Scientist: What is the target, and where does the binder sit?

Colleague: The target is a hemerythrin from Candidatus Competibacteraceae. The site spans several helices, along with loops and a short helix near the C-terminus. All the structures and outcomes we discuss are computed predictions, and none has been checked by experiment.

Scientist: The target sequence is: MKEPTSVRTKDPSPTKKDFIEWSDTLSVGVQEIDDQHKGLAAMVNEMSEGIKGGWGKEARDEVLTRLVEYTKVHFATEESLMSISNYPAINTHKKQHEQLIDMVGAHIKKYDEDPNASNYDLLFFLKRWLVEHIMKDDKAMGEHLIKHSPMKKTGDSFFGRLKRLFGFGNKKMPAPAKA

The starting design, a 94-residue minibinder, is: DEALVRVLNDIRRDLEAIARRAEADGSPATLRRAARELARYLVQLLSIGDFVEASDDPRAQRAWRRAKRAVRRTMAAGVTEPLEEASARRHLGQ

How do the binder edits V43A and R90N fare in round 1?

Colleague: Together they are predicted to stabilize the complex, so this variant becomes the reference, the best design so far, on which we build and compare. Binder V43 rests against target F158, whereas the alanine only grazes target V73 and T77. Binder R90 lies against target M43 but close to the like-charged target R66, so neutral asparagine may relieve repulsion. The pose also shifts, and neither edit can be credited alone.

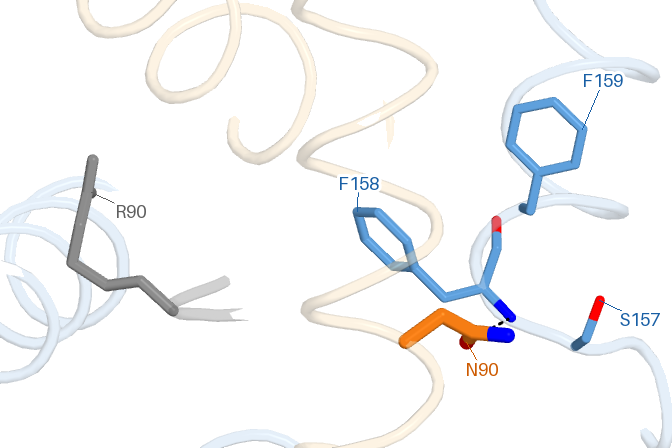
R90N near target S157, F158 and F159, with the old binder laid onto the new pose, the old side chain gray, the new one orange and target residues blue. These views use one predicted model apiece and draw its polar contacts as dashes; the discussion ignores those that don't recur across predictions.

Scientist: What does Q44E do in round 2?

Colleague: It is computed to be unfavorable, and the reference stays. Binder Q44 touches target A76 and hydrogen-bonds to target S80. Glutamate keeps that bond and leans on target T77 instead, while binder M75 loses target M173. Since the two side chains are nearly the same shape, the cost may come from placing a charge against an uncharged patch.

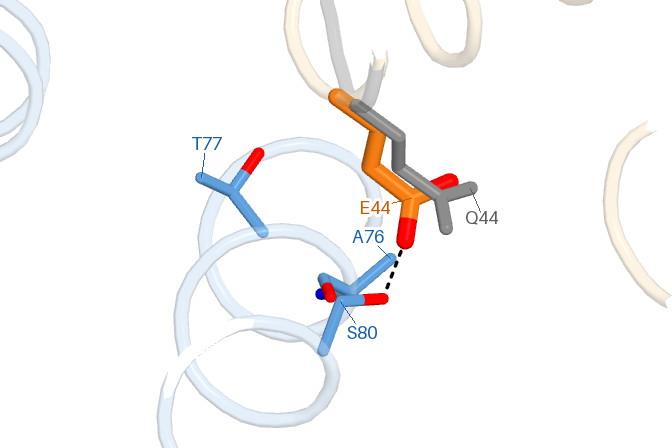
Q44E beside target A76, T77 and S80.

Scientist: And F51M in round 3?

Colleague: Predicted binding is weaker, so phenylalanine stays. From binder helix 2, its ring spans target L81 and I84 and the target loop residues S149, P150 and M151. Methionine keeps the helix contacts but loses the loop, and binder D50 also loses target M151. A flexible chain seems less able than a broad ring to bridge these surfaces.

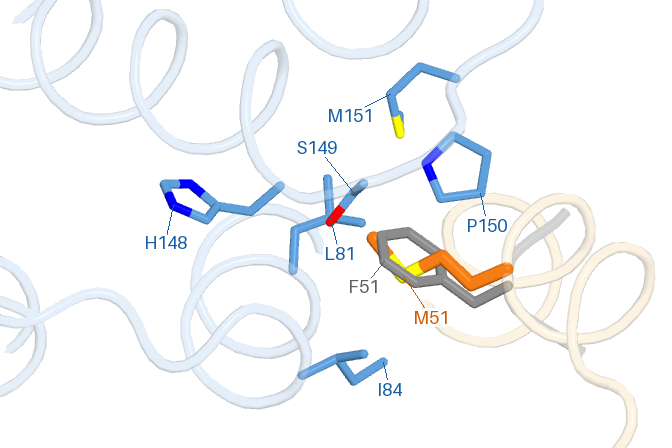
F51M among target L81, I84, S149, P150 and M151.

Scientist: Round 4 pairs L4N with R40K. What happens?

Colleague: The pair is predicted to be severely damaging and is dropped. In the reference, binder L4 sits against target I84, and binder R40 against target V73. The variant cannot be placed reliably, so there are no new contacts to read. Putting a polar amide where leucine covers a hydrophobic residue is a plausible cause, though the edits are not separated.

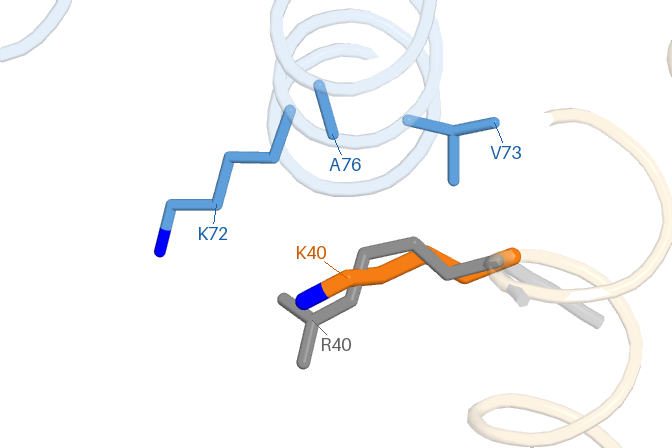
R40K with target K72, V73 and A76.

Scientist: What about G78D and R89T in round 5?

Colleague: Predicted binding is essentially unchanged, and neither is kept. Binder position 78 is in a loop and 89 is in helix 4. Although the pose moves, neither has a lasting contact with the target before or after, which fits the neutral result.

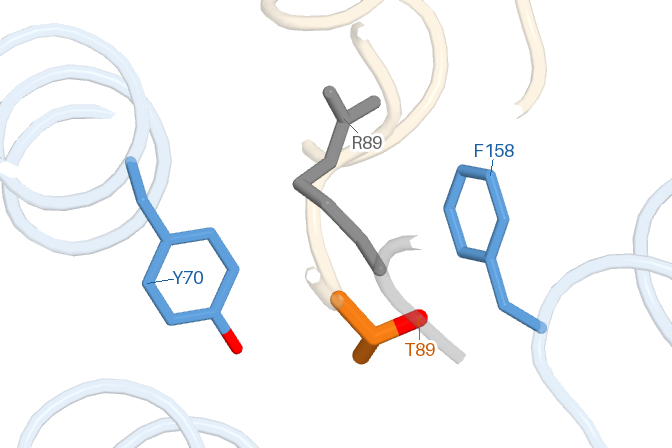
R89T with target Y70 and F158.

Scientist: How does F51Y do in round 6?

Colleague: It is predicted to destabilize the complex, so the reference stands. Tyrosine keeps target I84 and the loop, touches target S85 and adds a hydrogen bond to target S149, but it leaves target L81 as the pose shifts. The new bond may not repay the cost of accommodating a hydroxyl in this largely hydrophobic pocket.

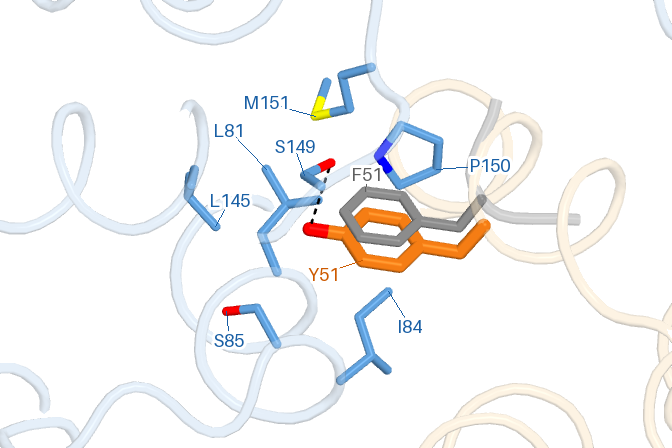
F51Y among target L81, I84, S85, S149, P150 and M151.

Scientist: Round 7 is S47A. What is the result?

Colleague: It is computed to be favorable and is carried forward. Binder S47, in helix 2, contacts target L81. Alanine touches both L81 and target E32, and binder R40 gains a salt bridge to target E69. A methyl group probably suits the neighboring leucine better than a hydroxyl does, and alanine also generally favors helices.

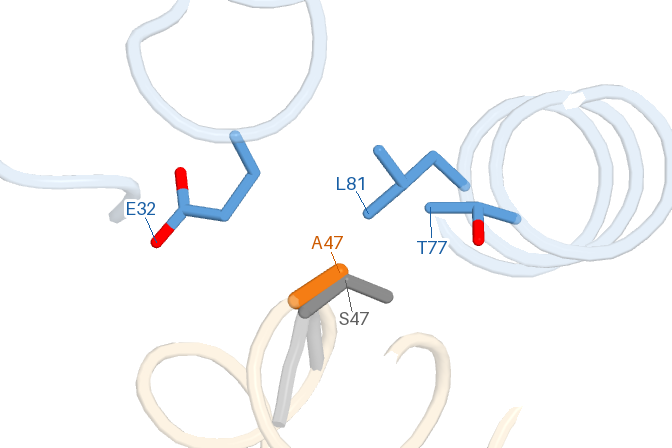
S47A beside target E32, T77 and L81.

Scientist: What comes of A39G with F51Y in round 8?

Colleague: The combination is predicted to be damaging, and both edits are left behind. Binder A39 has no persistent target contact, and glycine only brushes target F158 in a shifted pose. The tyrosine again bonds to target S149, this time keeping target L81 and losing S85. Its earlier result makes it a suspect, but glycine may also loosen binder helix 2.

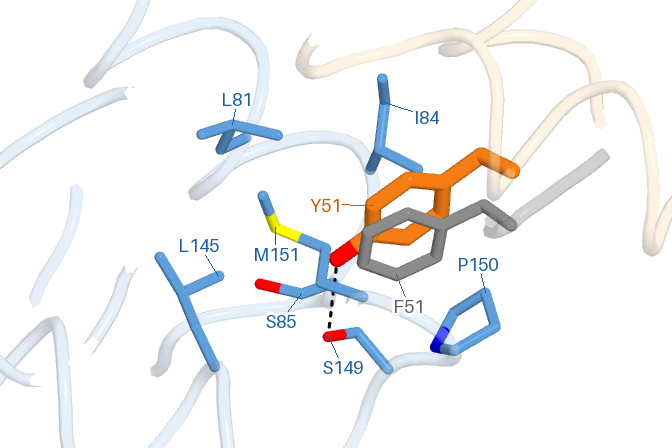
F51Y with target L81, I84, S85, L145 and the S149 to M151 loop.

Scientist: And Q44M with K68V in round 9?

Colleague: Predicted binding weakens, so the reference is retained. Methionine at binder position 44 lies against target A76 and T77 but gives up the hydrogen bond to target S80. In binder helix 3, K68 reaches target L165 and F166, while the shorter valine reaches only F166. The pose shifts and binder helix 4 gains contacts with target F158 and F168, apparently without compensating. Either edit could be responsible.

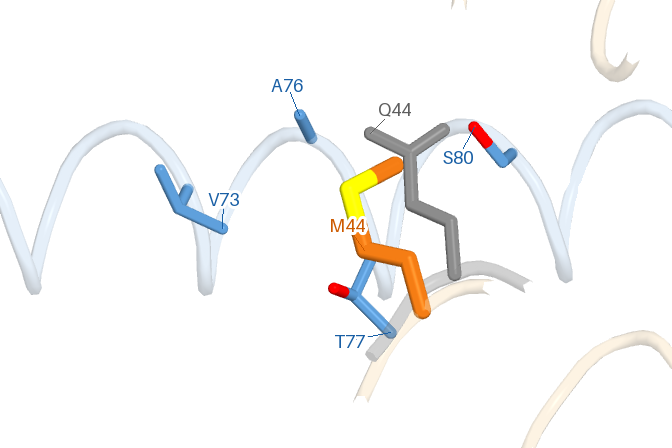
Q44M beside target V73, A76, T77 and S80.

Scientist: Round 10 brings A67I and S87M. How do they fare?

Colleague: They are predicted to be advantageous, and both enter the reference. Binder position 67 makes no consistent target contact with either side chain. Neither does binder S87, but methionine there reaches target F159. In the shifted pose, binder R89 makes a backbone hydrogen bond with target R66, and binder N90 and H91 meet target M43 and A42 respectively, though binder R40 loses its salt bridge. Closer engagement around helix 4 may explain the gain, but an internal effect of the isoleucine cannot be excluded.

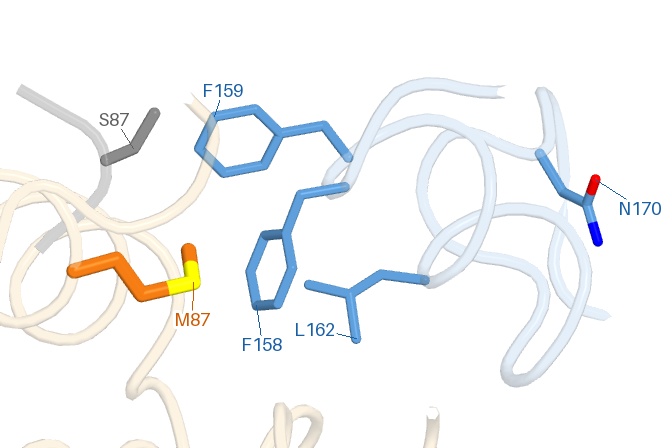
S87M near target F158, F159 and L162.

Scientist: What does V71L do in round 11?

Colleague: It is predicted to be tolerated, with no real gain, so valine stays. Both side chains sit against target F166 and F168. Binder R40 regains its bridge to target E69 and binder W64 meets target F166, yet these additions bring no evident benefit. Valine seems large enough here.

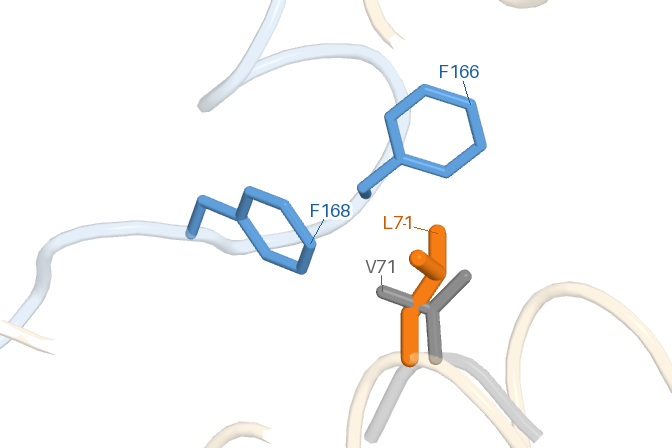
V71L against target F166 and F168.

Scientist: What about Q44N and L46F in round 12?

Colleague: The pair is computed to be neutral and is not adopted. At binder position 44, the shorter amide keeps target T77 but loses the bond to target S80. At 46, phenylalanine retains leucine's contacts with target F158, R161, L162 and L165 and adds target E32. A loss and a gain may cancel, or both may matter little.

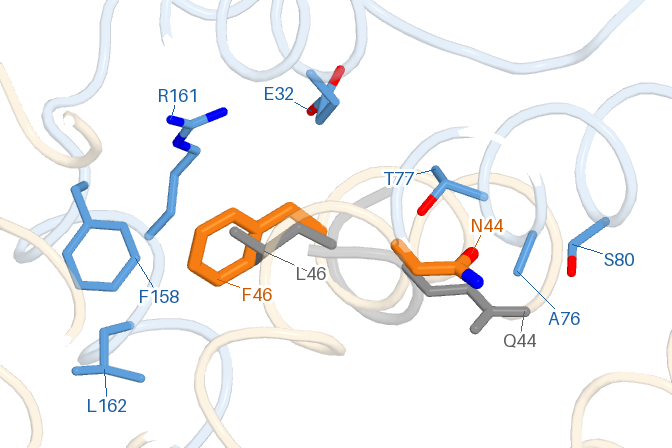
L46F and Q44N with target E32, T77, S80, F158, R161 and L162.

Scientist: And H91I with G93L in round 13?

Colleague: Predicted binding stays about level, and the reference is unchanged. In the binder's tail, H91 touches target A42 and M43 and hydrogen-bonds to target E46. Isoleucine trades E46 for target G39. Binder L93 settles on target F158, which glycine only skims, but binder L92 loses that same residue and binder N90 loses target M43. The contacts look redistributed more than improved.

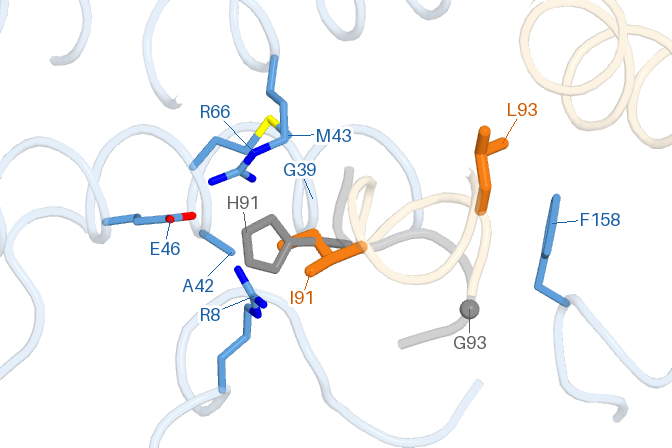
H91I and G93L near target G39, A42, M43, E46 and F158.

Scientist: Round 14 is A3Y. What happens?

Colleague: It is computed to be unfavorable, so alanine remains. In binder helix 1, A3 only just reaches target S83 and I84, while tyrosine rests against S83. The contacts do not explain this result.

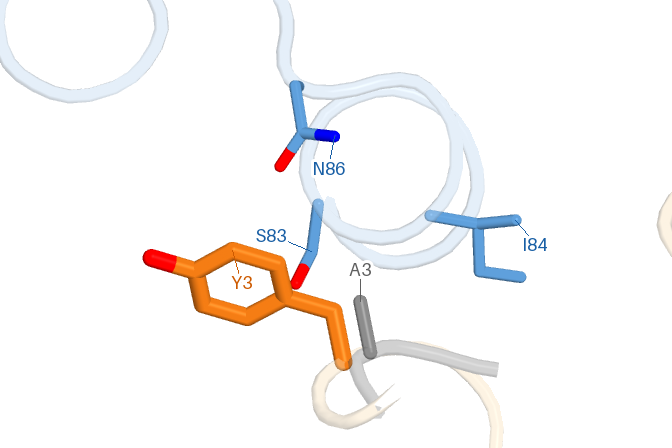
A3Y beside target S83, I84 and N86.

Scientist: How about A86Y in round 15?

Colleague: Predicted binding is stronger, making this the reference. Binder A86 has no stable target contact, and the tyrosine only grazes target E69. Its neighbors in helix 4 gain more: binder M87 meets target F158, binder R89 forms a salt bridge with target E46, and binder N90 meets target R66, although binder L92 loses F158. The benefit may therefore be indirect, through better seating of the helix.

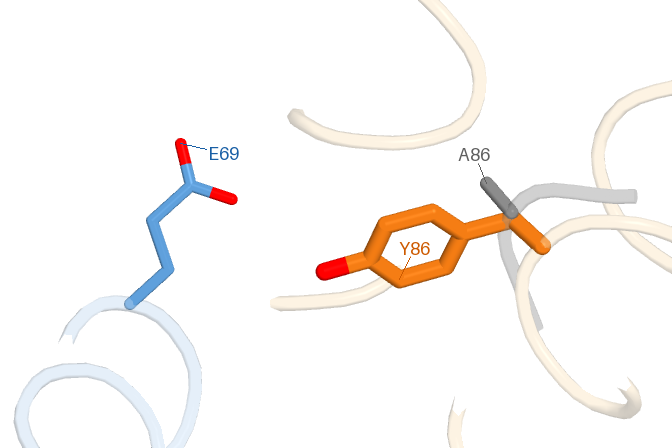
A86Y near target E69.

Scientist: What do L4D and F51Q do in round 16?

Colleague: They are predicted to destabilize the complex greatly, and both are discarded. Aspartate at binder position 4 hardly reaches target I84, which leucine covers. Glutamine at 51 hydrogen-bonds to target S149 but loses the ring's packing on target I84, S85 and the loop. Binder D50 also lets go of target M151 and the K152 backbone, and binder A54 of target P150. Polar groups seem poorly suited to this hydrophobic region, though each edit's share is unknown.

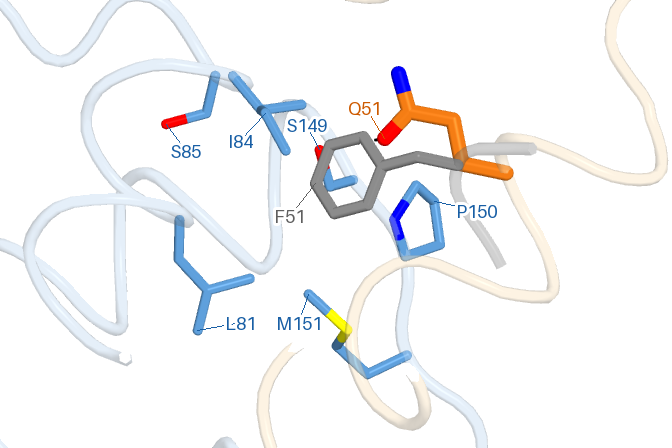
F51Q among target I84, S85, S149, P150 and M151.

Scientist: Round 17 combines R40G and L92F. What is the outcome?

Colleague: The combination is computed to be favorable, and both edits are kept. Binder R40 lies against target V73, which glycine scarcely reaches. Binder L92 contacts target Y70, and phenylalanine spans both Y70 and target F158. Binder L42 also gains target F166 and F168, while binder A43 and W64 lose target Q36 and L165 respectively. The aromatic bridge is a plausible explanation, but it is not isolated. Arginine at 40 appears dispensable here, which points toward L4N as the trouble in round 4.

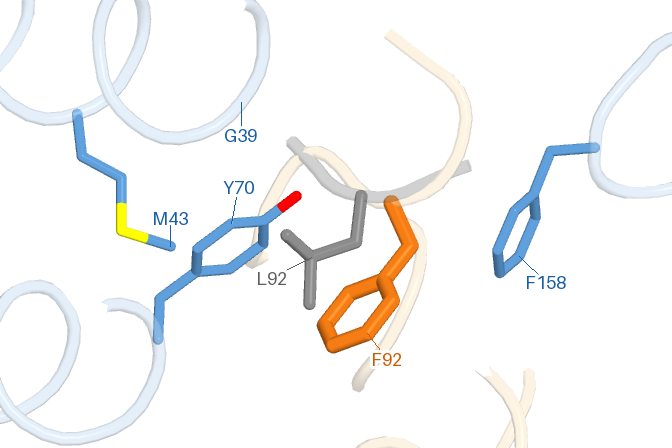
L92F with target G39, M43, Y70 and F158.

Scientist: And A3R with A54T in round 18?

Colleague: They are predicted to be tolerated without benefit, so the reference holds. Arginine at binder position 3 goes beyond alanine's light touch, lying against target S83 and hydrogen-bonding to target N86. Threonine at 54 contacts target P150 as alanine does. Binder R36 gains a salt bridge to target E69, while binder L83 loses target F168. The added polar contacts may bring little because water competes for them.

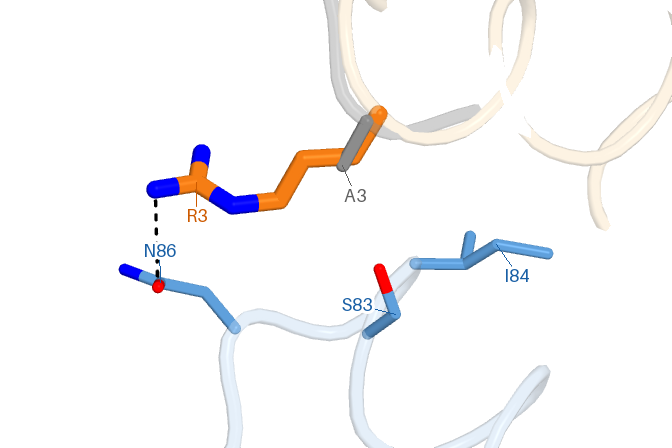
A3R beside target S83, I84 and N86.

Scientist: Which design is best overall?

Colleague: The round 17 design, whose predicted binding is far stronger than that of the start, with a confidently modelled interface. It carries R40G, V43A, S47A, A67I, A86Y, S87M, R90N and L92F.

Its sequence is: DEALVRVLNDIRRDLEAIARRAEADGSPATLRRAARELAGYLAQLLAIGDFVEASDDPRAQRAWRRIKRAVRRTMAAGVTEPLEEYMARNHFGQ

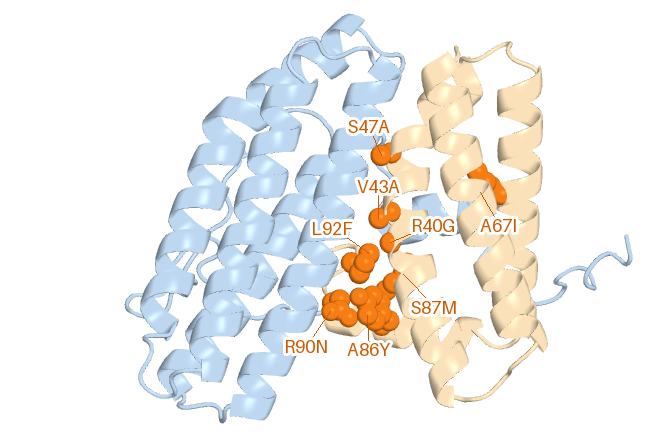
The whole final complex, with the target pale blue, the binder pale orange and side chains that differ from the start as orange spheres.

Scientist: So what does this target want from a binder?

Colleague: The predictions favor hydrophobic cover of two regions. Around target L81, I84 and the S149 to M151 loop, they favor binder L4, a small alanine at 47 and phenylalanine at 51, supported by binder V7, I48, D50 and A54. Across target F158, F159, L162, F166 and F168, they favor nonpolar side chains such as binder L42, L46, V71 and M87.

Along the target's helices, the favored design has a neutral glutamine at binder position 44, binder Y86 hydrogen-bonded to target E69, binder R89 paired with target E46 and E62, an uncharged binder N90 beside target R66, and binder F92 between target Y70 and F158. The support for 87, 90 and 92 comes from paired edits, so it is less certain.

The predictions argue against methionine or tyrosine at binder position 51, glutamate at 44 and tyrosine at 3. The largest predicted losses come with pairs that put a polar residue at 4, or at both 4 and 51, so those positions are best kept hydrophobic.